# Side-chain replacements in an antibody Fv against a Helicobacter HicA toxin

The target, a type II toxin-antitoxin system HicA family toxin from Helicobacter: MKKDIRKILKEALHDNKDLNLYLESGGKHAKLTDGVHFLTIPSSPSDRKSAKNFEKELTEFIEAKRKRDNA

The starting Fv: VH: EVQLVQSGAEVKKPGSSVKVSCKASGYTSEVGRVSWVRQAPGQGLEWMGEILPYLDLPYYAQKFQGRVTITADESTSTAYMELSSLRSEDTAVYYCARSDNTRRYMLYWGQGTLVTVSS VL: NFMLTQPHSVSESPGKTVTISCTRSSGSIGSYFVQWYQQRPGSAPTTVIYRNNQRLSGVPDRFSGSIDSSSNSASLTISGLKTEDEADYYCQSSDSSGQISVFGGGTKLTVL

Computed backbone of the complex, before any changes:
């Protein structure tokens, strides 16, 4: 469901304000980006499997960003 | 091209509320931010708050916290700003402005809505 | 909390160059993008510069934006001044957390 993915995004942005992440339109899909790297946001999935997969990818994206910023 | 059209001018009594609408036409980014800015006669621009409709996520300037409510309806591409407990110093032109992403800058501006608060 | 300070007014002759400053009171000017808006008398604001130095489509290339970290300020530069450039100009930026927008006090540009 779009609400589950959007809720995950909302919470992640709130918890990681220091990373200066933002959303932009990527044509077919919205993207989460820091200006250099991006994560594509699913446009369709409404089930818990899709939301759980996205949450894992989002966690990995955020962890990678923090590692790059600390290197 | 994005065009933002706001609701018409209003005359209000002190203590009442006003709700101004801002409808986008043309192509708009679904992750665009909508901001509300006012300008009292002869004064500069004052940021009131904003909403990111994609996440239903509003932010308010501290000065207006408790008096302003910003909402959006994605299905009609319309945002709303409601200001309550009006006072004469709330007399101003109220502008909406829209971005193409969640960053806090304004690319496209509405024509403005004059709200006059008088007894 | 922070403030953006602009000169109240500037004036210059047609064909010359003017620079309008925007000084940030706390936090680094380089931490969040600076925007510039133009407001002609009786009109809504329009966007001239966003992201420090990007012109919005349709804005003439004689408008430019820049950042100076040493003075903690941003500048709008208008070369080849024309009478239609006579307007109020506002800078805008965000706080260090990126959650609040702040406008400068505005600068009235007179073209004499």
């Amino acid at each position: 469901m779009k609400k589950d993915i959007r809720k995950i995004l909302k919470e992640a942005l709130h918890d990681n304000k220091d990373l200066n992440l933002y959303l932009e339109s990527g044509g077919k899909h919205a993207k989460l980006t820091d200006g250099v790297h991006f994560l594509t946001i699913p446009s369709s999935p409404s089930d818990r499997k899709s939301a759980k997969n996205f949450e894992k990818e989002l966690t990995e994206f955020i962890e990678a960003k923090r590692k790059r910023d600390n290197a | 091209e994005v065009q933002l059209v706001q609701s018409g001018a209003e005359v209000k009594k002190p203590g009442s509320s006003v709700k101004v609408s801002c409808k986008a036409s043309g192509y708009t980014s679904e992750v665009g931010r909508v901001s509300w800015v006012r300008q009292a006669p002869g004064q500069g621009l004052e940021w009131m708050g904003e909403i990111l409709p994609y996440l239903d996520l509003p932010y308010y300037a501290q000065k207006f916290q408790g008096r302003v409510t910003i909402t959006a309806d994605e299905s009609t591409s319309t945002a709303y700003m409601e200001l309550s407990s009006l006072r004469s110093e709330d007399t101003a032109v109220y502008y909406c402005a829209r971005s193409d992403n969640t960053r806090r800058y304004m690319l496209y501006w509405g024509q403005g809505t004059l709200v006059t608060v008088s007894s | 909390n922070f403030m953006l300070t602009q000169p109240h007014s500037v004036s210059e002759s047609p064909g010359k160059t003017v620079t309008i400053s925007c000084t940030r009171s706390s936090g680094s000017i380089g931490s969040y993008f600076v925007q510039w808006y133009q407001q002609r008398p009786g009109s809504a604001p329009t966007t001239v510069i966003y992201r420090n130095n990007q012109r919005l489509s349709g804005v003439p290339d004689r408008f430019s934006g820049s950042i100076d970290s040493s003075s903690n300020s941003a500048s709008l530069t208008i070369s080849g001044l024309k009478t239609e450039d006579e307007a109020d100009y506002y800078c805008q930026s965000s706080d260090s957390s990126g959650q609040i927008s702040v406008f400068g006090g505005g600068t009235k540009l007179t073209v004499l």

The site spans a helical surface bearing target Arg6, Leu9, Lys10 and Lys17, and a strand bearing target Tyr22, Leu23 and Glu24. Heavy-chain CDR-H2 mainly faces the helical part, while CDR-H1 and CDR-H3 meet the strand. Binder residues are labelled heavy-chain or light-chain and numbered sequentially along each chain.

All structures and effects on binding are computed, not measured. Each mutant is built on and compared with the reference, the best design so far.

## Heavy-chain Asn101Thr/Arg103Gly

In CDR-H3, heavy-chain Asn101 rests against target Glu24, and heavy-chain Arg103 against target Tyr22. Replacing both reduces predicted target engagement, so the starting design remains the reference. No reliable pose emerges. Glycine may loosen the loop, but the two effects cannot be separated.

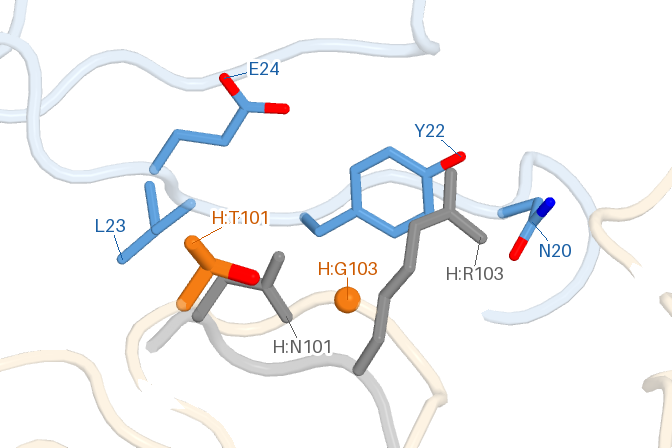
Heavy-chain Asn101Thr/Arg103Gly, with old side chains in gray, new ones in orange, and target Asn20, Tyr22, Leu23 and Glu24 in blue. Dashes in these pictures mark polar contacts in a single prediction; the description keeps to bonds found in a majority of the models.

## Light-chain Gln54Glu

Light-chain Gln54, in CDR-L2, has no consistent contact with the target. Glutamate is predicted to be binding-neutral and is not kept. It makes no lasting contact either, so its charge is probably too distant to matter.

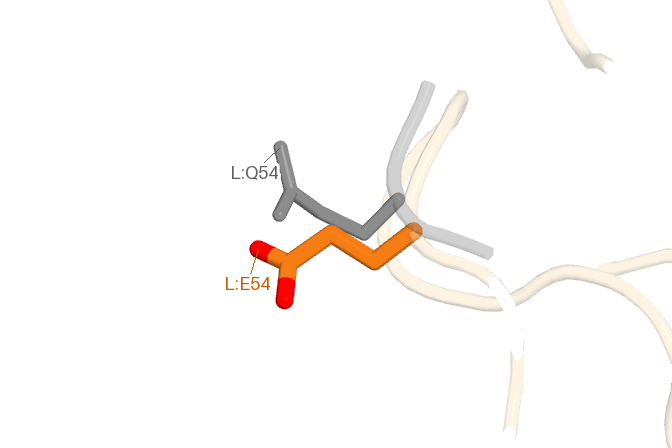
Light-chain Gln54Glu, with no target residue near enough to draw.

## Heavy-chain Tyr54Arg

Heavy-chain Tyr54, in CDR-H2, lies against target Arg6 and Leu23 and has a backbone hydrogen bond to that arginine. With the replacement, the modelled hold is far looser, and tyrosine stays. The mutant has no dependable pose. Losing the ring and putting a positive charge beside target Arg6 are both plausible causes.

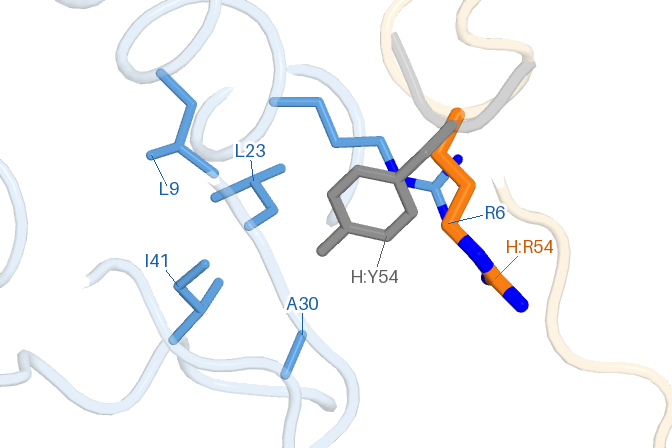
Heavy-chain Tyr54Arg laid onto the earlier pose, among target Arg6, Leu9, Leu23, Ala30 and Ile41.

## Heavy-chain Arg103Gln

Heavy-chain Arg103, which contacts target Tyr22, now changes alone. With glutamine in place, the binder is predicted to outperform the reference and succeeds it. Glutamine meets the same ring, so contacts alone do not explain the gain. Shedding a long, positive side chain may help against this lysine-rich target.

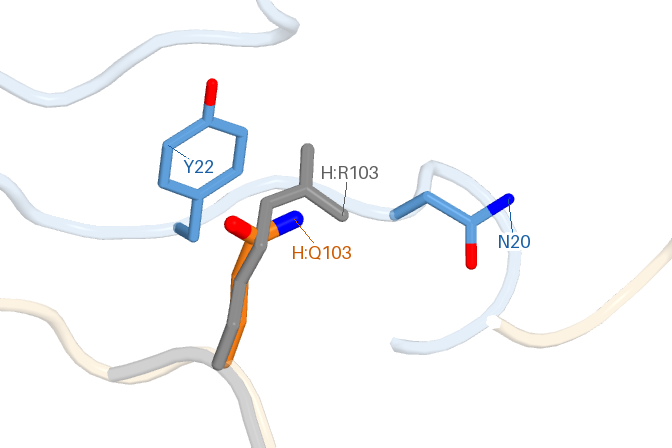
Heavy-chain Arg103Gln beside target Asn20 and Tyr22.

## Heavy-chain Leu55Tyr/light-chain Arg51Tyr

In the new reference, heavy-chain Leu55 (CDR-H2) leans on target Arg6, and light-chain Arg51 (CDR-L2) grazes target Tyr22. If both became tyrosine, binding would be expected to suffer severely, so neither is kept.

The pose changes: heavy-chain Tyr55 lies across target Leu9, Lys10, Leu13 and Leu23, while light-chain Tyr51 finds no stable partner. The bulkier heavy-chain residue may force the binder to shift, though either replacement could be responsible.

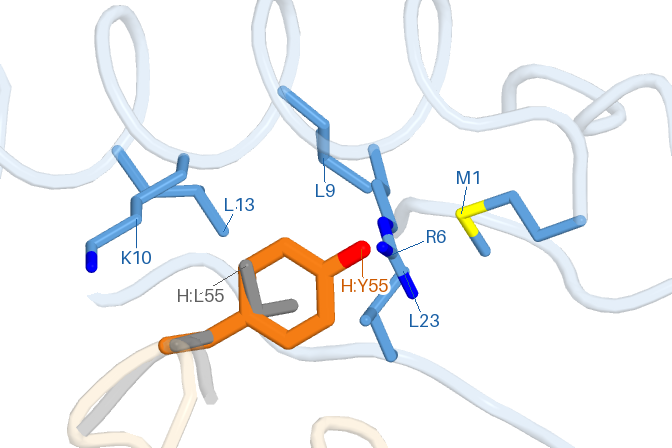
Heavy-chain Leu55Tyr near target Arg6, Leu9, Lys10, Leu13 and Leu23, with the old binder laid onto the new pose.

## Heavy-chain Leu55Val

The same heavy-chain leucine, against target Arg6, is shortened to valine. Following this replacement, the complex shows improved predicted binding, and the mutant becomes the reference.

Valine sits against target Leu9 and Lys10. Heavy-chain Tyr54 trades target Leu23 for Leu9, and light-chain Gln99 regains contact with target Lys17. A compact hydrophobic side chain probably fits the helix more comfortably.

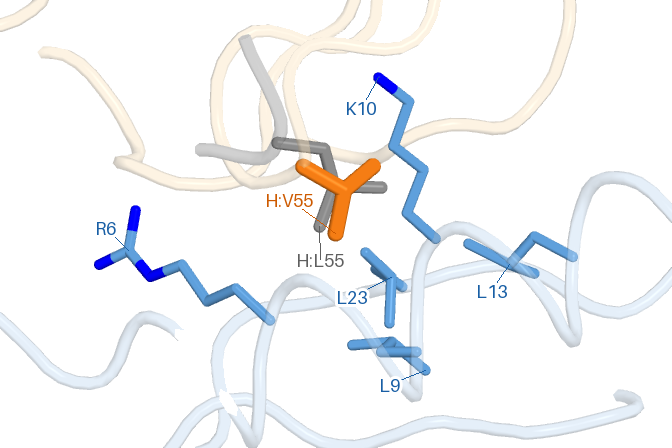
Heavy-chain Leu55Val with target Arg6, Leu9, Lys10, Leu13 and Leu23.

## Light-chain Ser96Asn/Gly98Leu

In CDR-L3, light-chain Ser96 only brushes target Lys17, Asp18 and Asn20, and light-chain Gly98 has no regular partner. Replacing both tightens the computed hold, and the pair is carried forward.

Light-chain Asn96 hydrogen-bonds to target Asn20, while the leucine stays off the target. Heavy-chain Tyr59 now rests on target His14 and hydrogen-bonds to it, and heavy-chain Tyr54 recovers target Leu23. The amide's longer reach may explain the gain, but leucine could also help by restricting the loop.

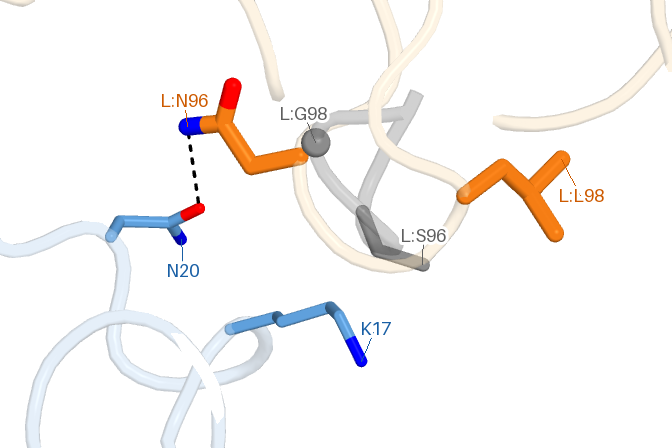
Light-chain Ser96Asn/Gly98Leu near target Lys17 and Asn20, with the old binder laid onto the new pose.

## Light-chain Gln99Ala

Light-chain Gln99, also in CDR-L3, lies against target Lys17. Alanine is a predicted gain for binding and joins the reference. It scarcely reaches the lysine, so added contact is not the explanation. Perhaps confining a flexible, polar glutamine costs more than its contact returns.

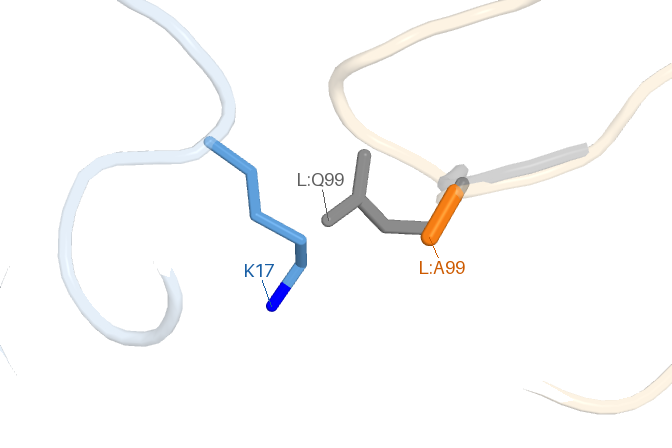
Light-chain Gln99Ala beside target Lys17.

## Heavy-chain Asp56Glu

Heavy-chain Asp56, in CDR-H2, has a backbone hydrogen bond to target Lys10. With glutamate, the modelled hold is neither tighter nor looser, and aspartate stays. The bond persists, though heavy-chain Tyr54 loses target Leu23. With bond and charge preserved, the extra length seems unimportant.

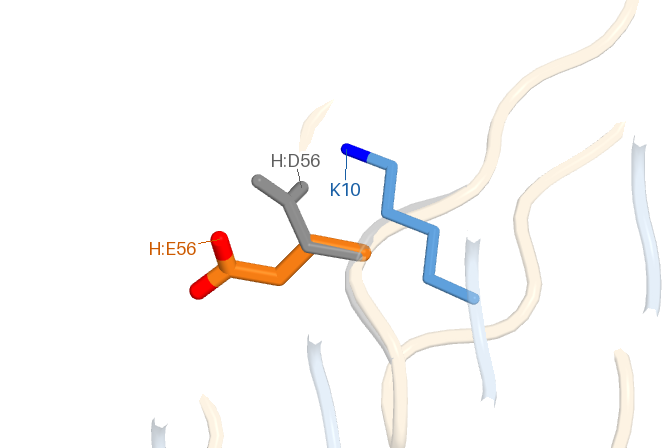
Heavy-chain Asp56Glu beside target Lys10.

## Heavy-chain Gln103Glu

Heavy-chain Gln103 rests on target Tyr22. With glutamate in place, the binder is predicted to match the reference, which stands. The ring contact remains, and light-chain Arg51 gains a hydrogen bond to the same tyrosine. Negative charge apparently offers no net advantage over the amide.

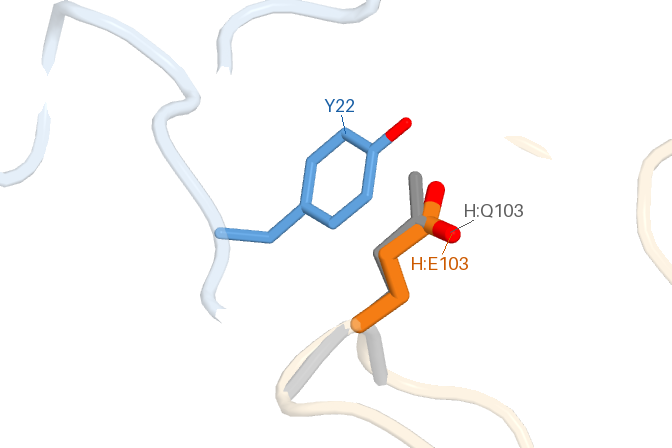
Heavy-chain Gln103Glu beside target Tyr22.

## Heavy-chain Gln103Leu

Leucine puts a nonpolar group where heavy-chain Gln103 meets target Tyr22. If this replacement were made, binding would be expected to stay much the same, so glutamine remains. Leucine also contacts the ring, while heavy-chain Tyr54 loses target Leu23. Since amide, acid and hydrocarbon fare alike, the earlier gain probably comes from removing arginine.

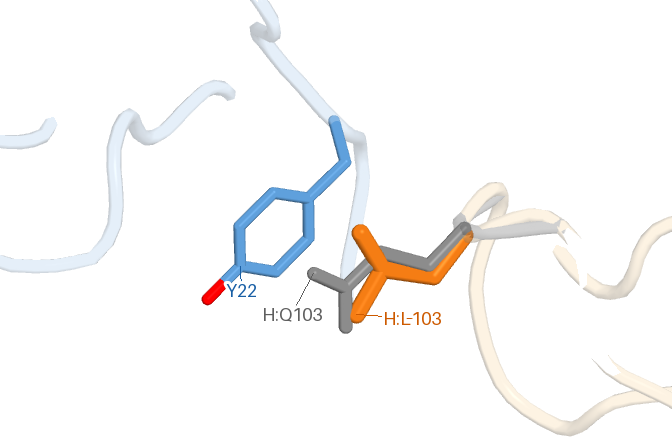
Heavy-chain Gln103Leu beside target Tyr22.

## Heavy-chain Thr102Lys

Heavy-chain Thr102, in CDR-H3, nestles against target Leu23 and hydrogen-bonds to its backbone through both main chain and side chain. Following replacement with lysine, the complex shows greatly impaired predicted binding, and threonine is retained.

Those bonds vanish, and lysine only skims target Tyr22 and Glu24. Heavy-chain Asn101 loses target Glu24, and new contacts from heavy-chain Leu52 to target Leu23 and light-chain Ser97 to target Asp18 do not compensate. The short, hydroxyl-bearing threonine likely pins the loop to the strand in a way lysine cannot.

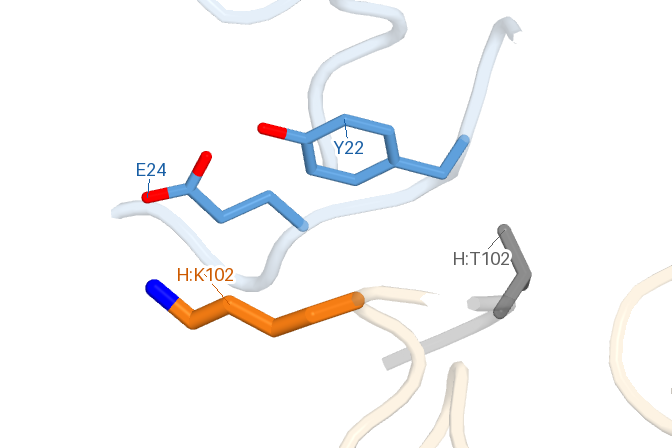
Heavy-chain Thr102Lys near target Tyr22 and Glu24, with the old binder laid onto the new pose.

## Heavy-chain Asn101Asp

Heavy-chain Asn101 lies against target Glu24. Aspartate is computed to be binding-neutral and is not adopted. It keeps that contact and adds target Tyr22. Its similar shape may matter more than the nearby like charge.

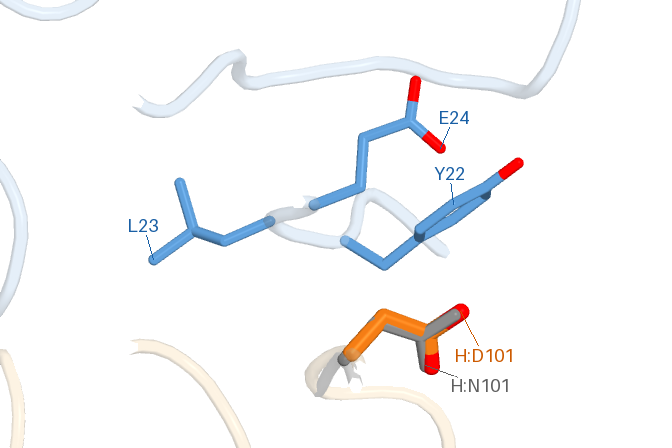
Heavy-chain Asn101Asp with target Tyr22, Leu23 and Glu24.

## Heavy-chain Glu30Tyr

Heavy-chain Glu30, in CDR-H1, makes glancing contact with target Arg6 and Ala30. Tyrosine leaves the predicted hold about the same and is set aside. It lies against target Ser25 and Ala30 and hydrogen-bonds to the latter's backbone. Heavy-chain Tyr54 loses target Leu23, however, so gains and losses may cancel.

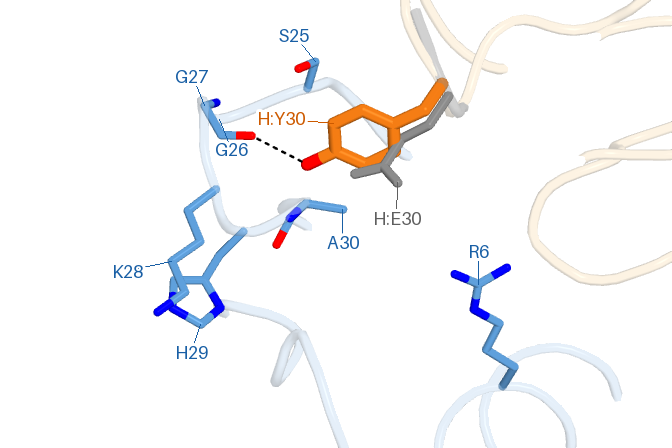
Heavy-chain Glu30Tyr with target Arg6 and the stretch from Ser25 to Ala30.

## Heavy-chain Gly32Ser

Heavy-chain Gly32, also in CDR-H1, has no persistent target contact. With serine in place, the binder matches the reference in the predictions, and glycine stays. Serine finds no partner either. Heavy-chain Val31 picks up target Ser25 and heavy-chain Asn101 picks up target Tyr22, while heavy-chain Tyr54 loses target Leu23, suggesting a rearrangement without net benefit.

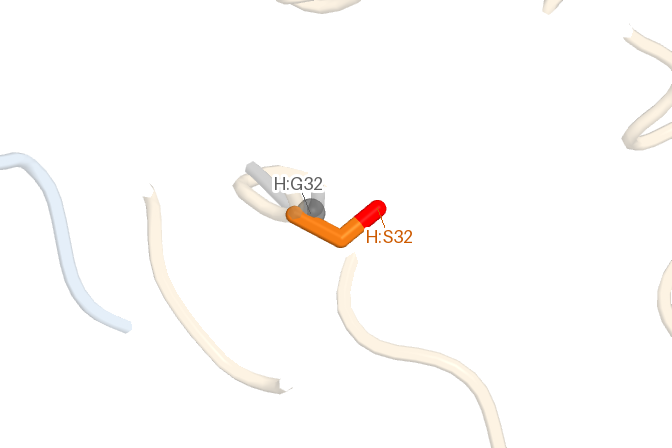
Heavy-chain Gly32Ser, with no target residue near enough to draw.

## Light-chain Tyr32Gln

Light-chain Tyr32, in CDR-L1, just reaches target Asn20. Following replacement with glutamine, the complex shows essentially unchanged predicted binding, and the reference stands. Glutamine hydrogen-bonds to that asparagine, but may merely be exchanging a bond to water for one to the target.

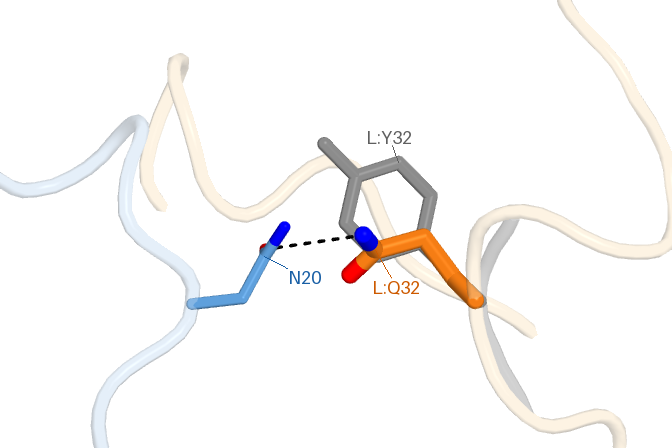
Light-chain Tyr32Gln beside target Asn20.

## The final design and what the target wants

The best design in the series: VH: EVQLVQSGAEVKKPGSSVKVSCKASGYTSEVGRVSWVRQAPGQGLEWMGEILPYVDLPYYAQKFQGRVTITADESTSTAYMELSSLRSEDTAVYYCARSDNTQRYMLYWGQGTLVTVSS VL: NFMLTQPHSVSESPGKTVTISCTRSSGSIGSYFVQWYQQRPGSAPTTVIYRNNQRLSGVPDRFSGSIDSSSNSASLTISGLKTEDEADYYCQSSDNSLAISVFGGGTKLTVL

It carries heavy-chain Leu55Val/Arg103Gln and light-chain Ser96Asn/Gly98Leu/Gln99Ala. Its predicted binding is far better than the starting design's, and its interface is modelled with confidence.

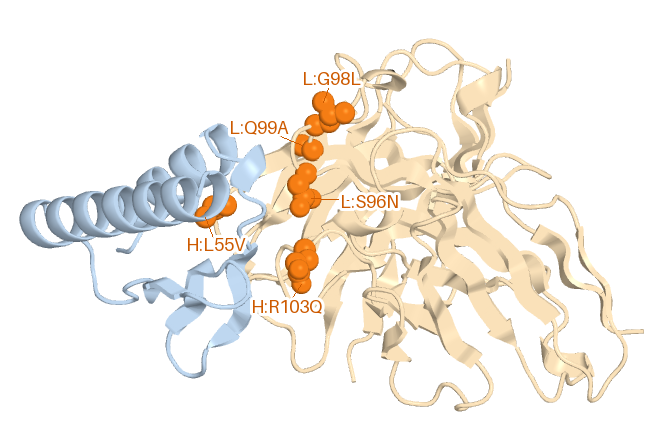
The final complex, with the target pale blue, the binder pale orange and side chains that differ from the start as orange spheres.

Along the strand, the predictions favor heavy-chain Thr102 bonded to the backbone of target Leu23, with heavy-chain Val31 and Asn101 against target Glu24. Facing target Tyr22, heavy-chain position 103 does better with glutamine, glutamate or leucine than with arginine.

On the helical side, they favor aromatic heavy-chain Tyr54 between target Arg6, Leu9 and Leu23, and compact heavy-chain Val55 against target Leu9 and Lys10. Heavy-chain position 56 accepts either acidic residue. Heavy-chain Leu57 on target Lys10, heavy-chain Tyr59 on target His14 and Lys17, and the salt bridge from heavy-chain Glu74 to target Arg6 complete this side, though none is tested by replacement. In light-chain CDR-L3, the predictions favor Asn96, bonded to target Asn20, together with light-chain Leu98 and a small light-chain Ala99.

The clearest things to avoid are arginine at heavy-chain position 54 and lysine at heavy-chain position 102. Heavy-chain Asn101Thr/Arg103Gly and heavy-chain Leu55Tyr/light-chain Arg51Tyr are disfavored as pairs. An extra hydrogen bond at the edge of the site does not by itself ensure better predicted binding.